An aspartate juts from a helix of bacterial large ribosomal subunit protein uL22, right beside the greasy patch where a designed nanobody is modelled to sit. Every structure and outcome here comes from computation, and none from a binding experiment.

The target: METKATLRYGRIGPQKVRDIGVLILGKEAKIALGLLANLQRRGAFILAKLIKSALSNAKSKNPKTTPEDFYLKTVVVDGGPVAKRSRAAAMGRSTSIKKRTSHITVVLANKKNGSKS

The starting nanobody: EVQLVESGGGLVQPGGSLRLSCAASGFTFSDYAMSWVRQAPGKGLEWVAVITSDGSLKDYVDSVKGRFTISRDNAKKSLYLQMNSLRAEDTAVYYCARKEYKGGRLTVGGYDVRGQGTLVTVSS

This is the structural model for those sequences.
Amino acid sequence: METKATLRYGRIGPQKVRDIGVLILGKEAKIALGLLANLQRRGAFILAKLIKSALSNAKSKNPKTTPEDFYLKTVVVDGGPVAKRSRAAAMGRSTSIKKRTSHITVVLANKKNGSKS
Amino acid sequence: EVQLVESGGGLVQPGGSLRLSCAASGFTFSDYAMSWVRQAPGKGLEWVAVITSDGSLKDYVDSVKGRFTISRDNAKKSLYLQMNSLRAEDTAVYYCARKEYKGGRLTVGGYDVRGQGTLVTVSS
Repeated sequence: METKATLRYGRIGPQKVRDIGVLILGKEAKIALGLLANLQRRGAFILAKLIKSALSNAKSKNPKTTPEDFYLKTVVVDGGPVAKRSRAAAMGRSTSIKKRTSHITVVLANKKNGSKS
Repeated sequence: EVQLVESGGGLVQPGGSLRLSCAASGFTFSDYAMSWVRQAPGKGLEWVAVITSDGSLKDYVDSVKGRFTISRDNAKKSLYLQMNSLRAEDTAVYYCARKEYKGGRLTVGGYDVRGQGTLVTVSS
């Protein structure tokens, strides 16, 4: 059984999310949430919310689901649009802001048949 | 061509130490998280350790925590594994592995490049 959750247009660069994804890949969902809670990284907060959403989605589909048996099978991070400020020139002042975005999916699977990374 | 070349394996007594090295070429090393995986005789691949692309975060399988230390030098394009307090059960071929990252996808057990391995034998 697999469950997933997706965030589109997350306000974070894909490389920042990817590094944290590698760290949690293959871990039990509960252990991954504990690890993420101890990081002071925006990517950790985003991934934790996605894991919780994926677990909630699994429970909604099958109330007999045992969320403690799930592990992180897959993390997908695609680059989203780069948000740039359209700049009206202020007198003598110029700001160029480049805000990278990501489309992020976490996939959890029941670990009874899985191997860990 | 992407290549990973491991070295530093050998025969060592229980309680001893070894330092494994991995030289990377053919890709931007600093863009990738790296792992050590191992294969004991007659067994499948076991993940040992992972380090993030900038080296700031590390994790280990429980059986080696406190004994092994993963590190990297992005300027030298090198990955390292310091193995202390070695035990017989650490006997294996050790592989340096780049985590698979195709189409933005990270999957369990997915390594798109690994080296030929270096043999570590821990025996009295």

Numbering runs sequentially along each chain, without an antibody scheme. Each variant changes the best nanobody so far, called the parent. Residues are the binder's unless marked as the target's.

## Positions 59 and 103

Problem: If the binder carried aspartate 59 to tyrosine and glycine 103 to proline, would binding get stronger?

Solution: No, it is predicted to weaken sharply. Asp59 forms a salt bridge with target Lys27, while Gly103 only grazes target Asp78. The variant has no reliable placement, and either the lost charge or a stiffened CDR3 loop could be responsible.

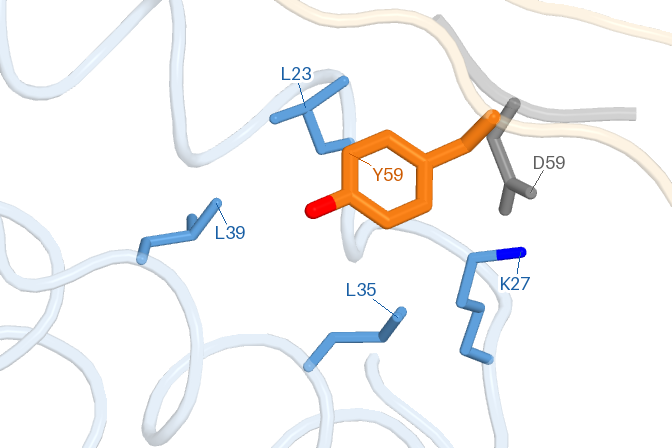
Aspartate 59 to tyrosine, with the old side chain gray, the new one orange, and target Leu23, Lys27, Leu35 and Leu39 blue. The close-ups each come from a single predicted structure, whose polar contacts are dashed; the description keeps to bonds found in a majority of the models.

## Positions 106 and 109

Problem: Weaker or stronger: the binder with leucine 106 to asparagine and glycine 109 to tyrosine?

Solution: Much weaker, by prediction. Leu106 nestles against target Arg18, Gly21, Val22 and Val75, a largely nonpolar surface that probably suits an amide poorly. Gly109 hardly reaches the target, but a ring there could also explain why no convincing complex emerges.

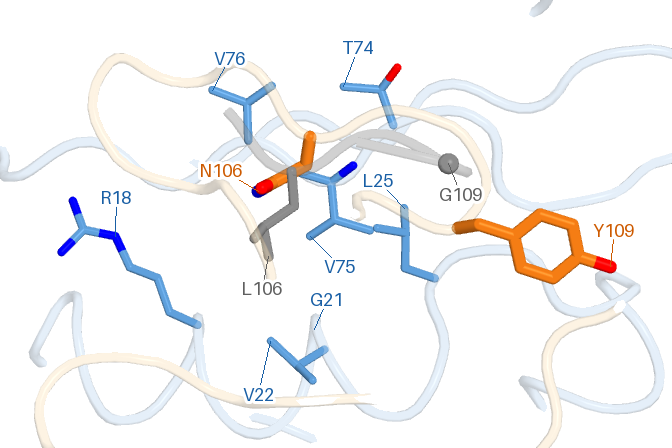
Leucine 106 to asparagine and glycine 109 to tyrosine, with target Arg18, Gly21, Val22 and Val75.

## Position 105

Problem: Does arginine 105 to isoleucine impair binding?

Solution: No, predicted binding is left intact. Arg105 lies against target Thr74 and Val76, and isoleucine keeps the Val76 contact, so the charge seems dispensable. With no gain, the parent stays.

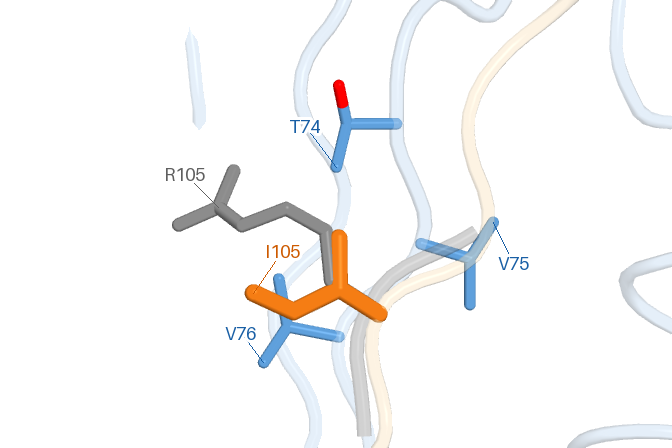
Arginine 105 to isoleucine, beside target Thr74, Val75 and Val76.

## Positions 99 and 108

Problem: Is a variant with lysine 99 to histidine and valine 108 to leucine at least as good as the parent?

Solution: Yes, it is predicted to match the parent, without replacing it. His99 rests on target Val22, which lysine only brushed. Leu108 keeps the backbone hydrogen bond to target Lys73 but trades valine's broader packing for target Gly26. Tyr101 loses its hydrogen bond to target Arg18, so gains and losses may cancel.

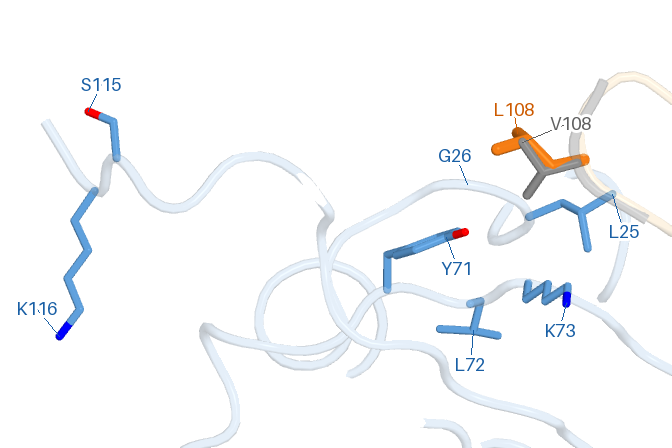
Valine 108 to leucine, near target Leu25, Gly26, Tyr71 and Lys73.

## Positions 33 and 108

Problem: How is binding affected by alanine 33 to tyrosine and valine 108 to isoleucine?

Solution: Positively, in the model, and both changes carry forward. Ala33 in CDR1 touched only target Val22. Tyrosine also covers target Arg18 and Asp19 and hydrogen bonds to target Gln15 and Asp19. Ile108 sits against target Leu25, Gly26, Tyr71 and Ser117, without valine's backbone bond. Ser53 and Ser56 lose hydrogen bonds too. The ring's reach plausibly outweighs these losses, though neither change is tested alone.

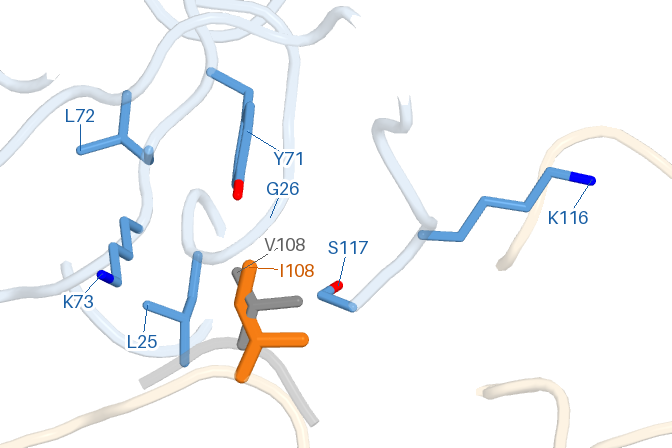
Valine 108 to isoleucine, near target Leu25, Gly26, Tyr71 and Ser117.

## Positions 101 and 107

Problem: Would tyrosine 101 to glutamate and threonine 107 to isoleucine strengthen binding?

Solution: No, it is expected to weaken instead. Tyr101 leans on target Arg18 and hydrogen bonds to it and to the backbone of target Val77. Glutamate scarcely reaches that arginine, despite its opposite charge. Ile107 also gives up threonine's contact with target Thr74, so both changes may contribute.

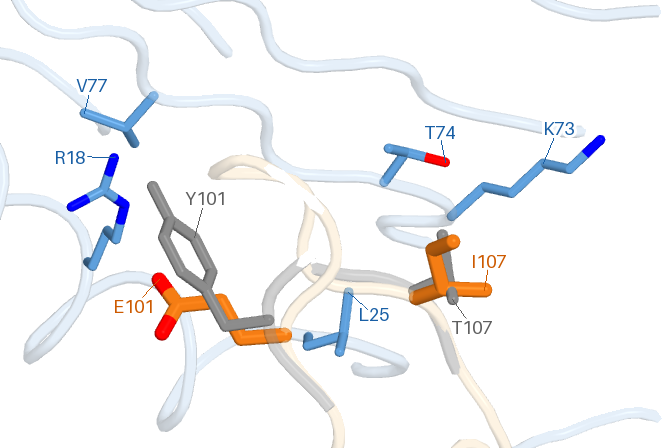
Tyrosine 101 to glutamate and threonine 107 to isoleucine, with target Arg18, Thr74 and Val77.

## Positions 105 and 106

Problem: Weaker or stronger: arginine 105 to phenylalanine with leucine 106 to tryptophan?

Solution: Far weaker, by prediction, with no dependable binding mode. Arg105 rests on the target's strand, while Leu106 fits against target Gly21 and Val22 and pairs its backbone with target Val75. Tryptophan may be too large for that space, though phenylalanine could share the blame.

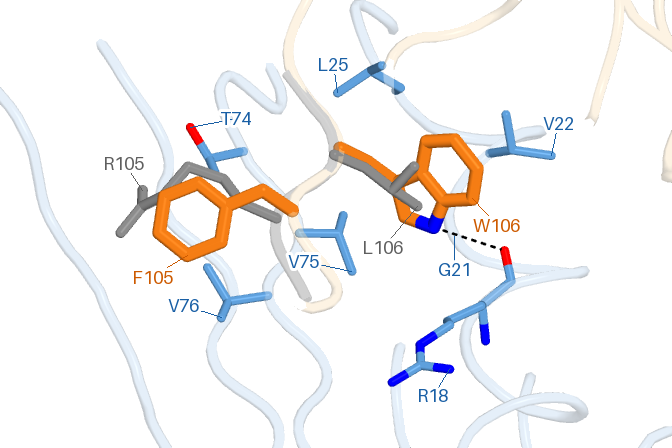
Arginine 105 to phenylalanine and leucine 106 to tryptophan, with target Gly21, Val22, Val75 and Val76.

## Positions 33 and 107

Problem: Do tyrosine 33 to valine and threonine 107 to isoleucine impair binding?

Solution: Yes, modelled binding is impaired. Valine still touches target Asp19 and Val22 but cannot supply tyrosine's hydrogen bonds, and Ile107 again leaves target Thr74. Ser53 and Ser56 regain hydrogen bonds, apparently without making up the difference.

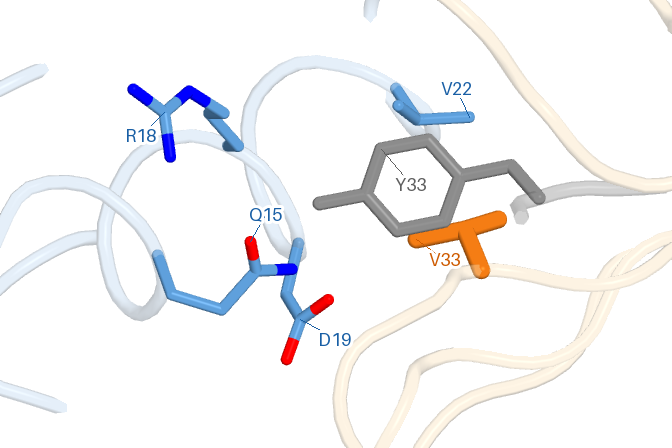
Tyrosine 33 to valine, facing target Gln15, Arg18, Asp19 and Val22.

## Positions 57 and 105

Problem: Does a variant with leucine 57 to tryptophan and arginine 105 to glutamate clear the parent's bar?

Solution: No, it is predicted to fall far short. Leu57 in CDR2 fits against target Asp19, Leu23 and Arg41, where tryptophan may be crowded. Glutamate may also suit target Thr74 and Val76 less well than arginine does. With no trustworthy complex, both are guesses.

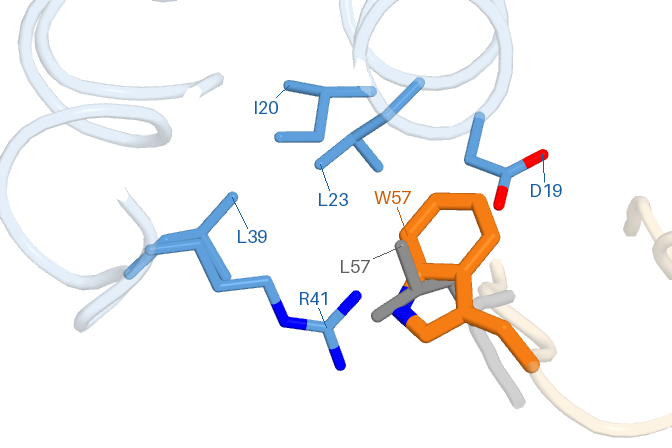
Leucine 57 to tryptophan, among target Asp19, Leu23, Leu39 and Arg41.

## Position 52

Problem: How is binding affected by threonine 52 to isoleucine?

Solution: Predicted binding improves, and this becomes the parent. Both side chains rest on target Asp19. Elsewhere, Lys99 settles onto target Val22 and Leu57 leaves target Asp19. A larger nonpolar group may fit the helix better, but the contacts don't clearly explain the gain.

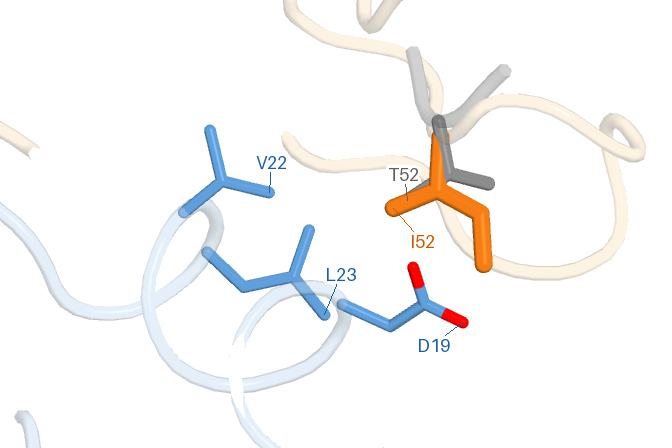
Threonine 52 to isoleucine, beside target Asp19, Val22 and Leu23.

## Positions 101 and 105

Problem: If the binder carried tyrosine 101 to glutamate and arginine 105 to leucine, would binding get stronger?

Solution: No, computed binding weakens. This time Glu101 forms a salt bridge with target Arg18, replacing tyrosine's packing and hydrogen bond. Leu105 only skims the strand that arginine lay on, and Leu106 slips off target Val22. A charge pair competing with water may not repay the lost packing.

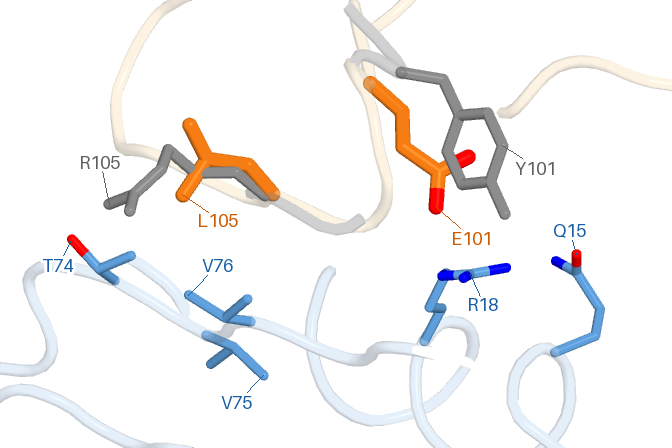
Tyrosine 101 to glutamate and arginine 105 to leucine, with target Arg18, Thr74 and Val76.

## Positions 100 and 108

Problem: Weaker or stronger: glutamate 100 to serine with isoleucine 108 to proline?

Solution: Stronger, by prediction, and both changes are kept. Neither residue at 100 makes lasting contact. Pro108 stays on target Leu25 and Gly26 and exchanges target Tyr71 for Lys73. Thr107 gains contact with target Thr74, while Tyr101 loses its hydrogen bond to target Arg18. Proline may steady the loop, or dropping a negative charge may help indirectly.

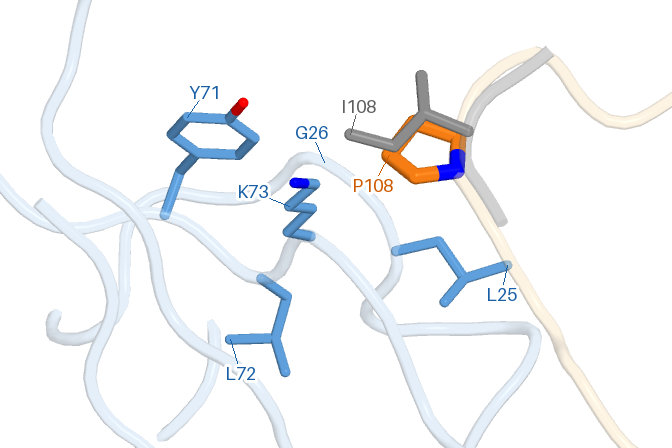
Isoleucine 108 to proline, near target Leu25, Gly26, Tyr71 and Lys73.

## Position 58

Problem: Does lysine 58 to threonine impair binding?

Solution: No, modelled binding is about the same, and the parent stays. Either side chain only brushes target Leu23, which suggests a position on the fringe of the interface.

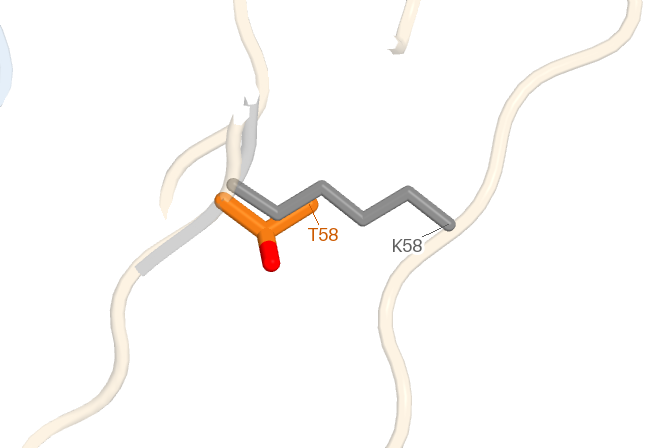
Lysine 58 to threonine, with no target residue close enough to draw.

## Positions 50 and 106

Problem: Is a variant with valine 50 to tyrosine and leucine 106 to threonine at least as good as the parent?

Solution: No, it is predicted to be far worse, and finds no reliable placement. Threonine is probably too short and polar to span target Arg18, Gly21, Val22, Leu25 and Val75 as leucine does. Val50 lightly touches target Val22 and Leu23, so tyrosine there might also clash.

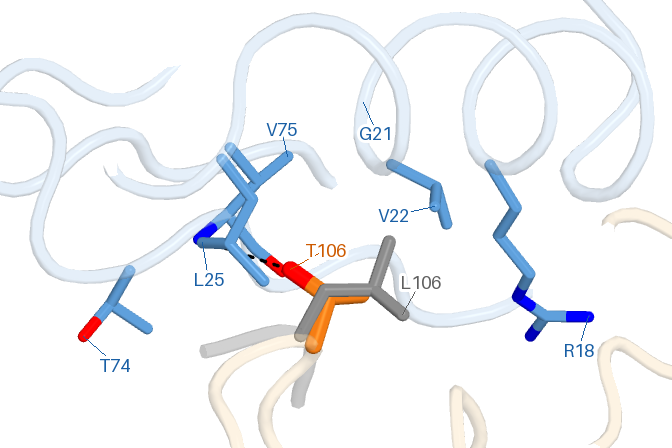
Leucine 106 to threonine, among target Arg18, Gly21, Val22, Leu25 and Val75.

## Positions 104 and 105

Problem: How is binding affected by glycine 104 to lysine and arginine 105 to phenylalanine?

Solution: Negatively, in the model. Lys104 keeps the backbone bond to target Val77 and adds a salt bridge to target Asp78, while Phe105 keeps the contact with target Val76. However, Tyr101, Leu106 and Thr107 lose packing against target Arg18, Val22 and Thr74 respectively, which suggests the loop is pulled out of place.

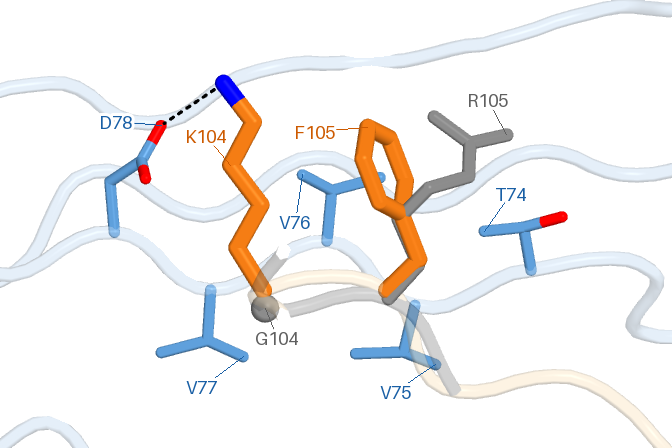
Glycine 104 to lysine and arginine 105 to phenylalanine, along target Val76, Val77 and Asp78.

## Position 59

Problem: Would aspartate 59 to tyrosine alone strengthen binding?

Solution: No, it is predicted to weaken greatly, leaving no credible complex. Tyrosine cannot replace the salt bridge to target Lys27, and its bulk may also interfere. This change could therefore have been enough to sink the first variant.

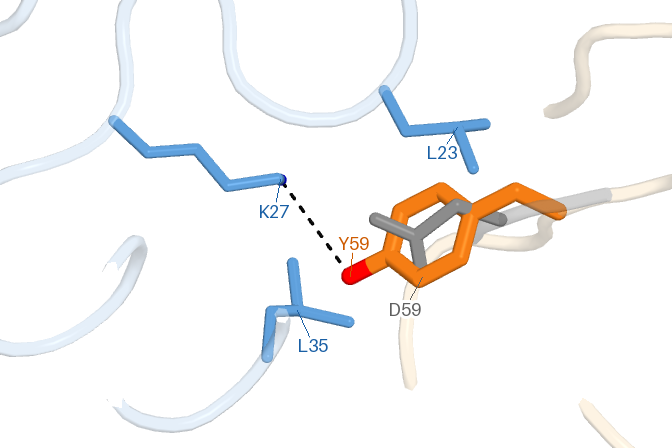
Aspartate 59 to tyrosine, beside target Leu23, Lys27 and Leu35.

## What this target wants

The best design: EVQLVESGGGLVQPGGSLRLSCAASGFTFSDYYMSWVRQAPGKGLEWVAVIISDGSLKDYVDSVKGRFTISRDNAKKSLYLQMNSLRAEDTAVYYCARKSYKGGRLTPGGYDVRGQGTLVTVSS

It carries alanine 33 to tyrosine, threonine 52 to isoleucine, glutamate 100 to serine and valine 108 to proline, the last by way of isoleucine. Its interface is confidently modelled, and its predicted binding is far better than the starting nanobody's.

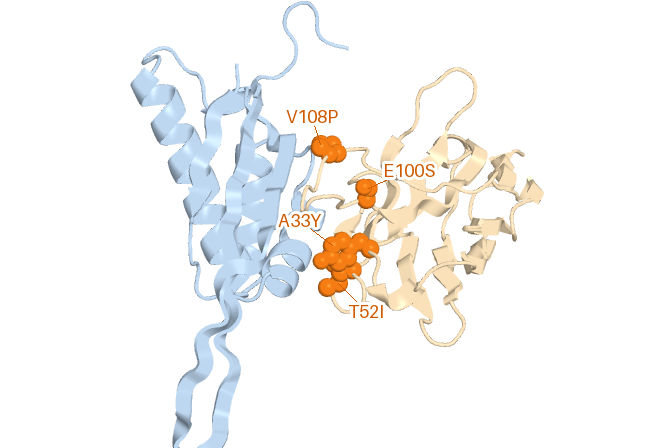
The final complex, with the target pale blue, the binder pale orange and side chains that differ from the start as orange spheres.

The predictions favor a binder that covers the target's helix while CDR3 runs along the neighboring strand, with Gly104 and Leu106 making backbone hydrogen bonds to target Val77 and Val75. They favor a medium nonpolar side chain at 106, since every variant replacing leucine fares far worse, though always alongside another change. Asp59 supplies a small acid opposite target Lys27.

Along the helix, they favor Tyr33 for packing and hydrogen bonding at target Asp19, nonpolar Ile52 and Leu57, and the Tyr101 ring against target Arg18. Compact Pro108, introduced with Ser100, suits target Leu25 and Gly26. Among the gains, only Ile52 is shown to help by itself. Position 58 tolerates threonine and 105 tolerates isoleucine.

The predictions argue against tyrosine at 59 and, less certainly, polar or oversized residues at 106 and large rings at 50 or 57. They also discourage buying a new salt bridge at the price of existing packing.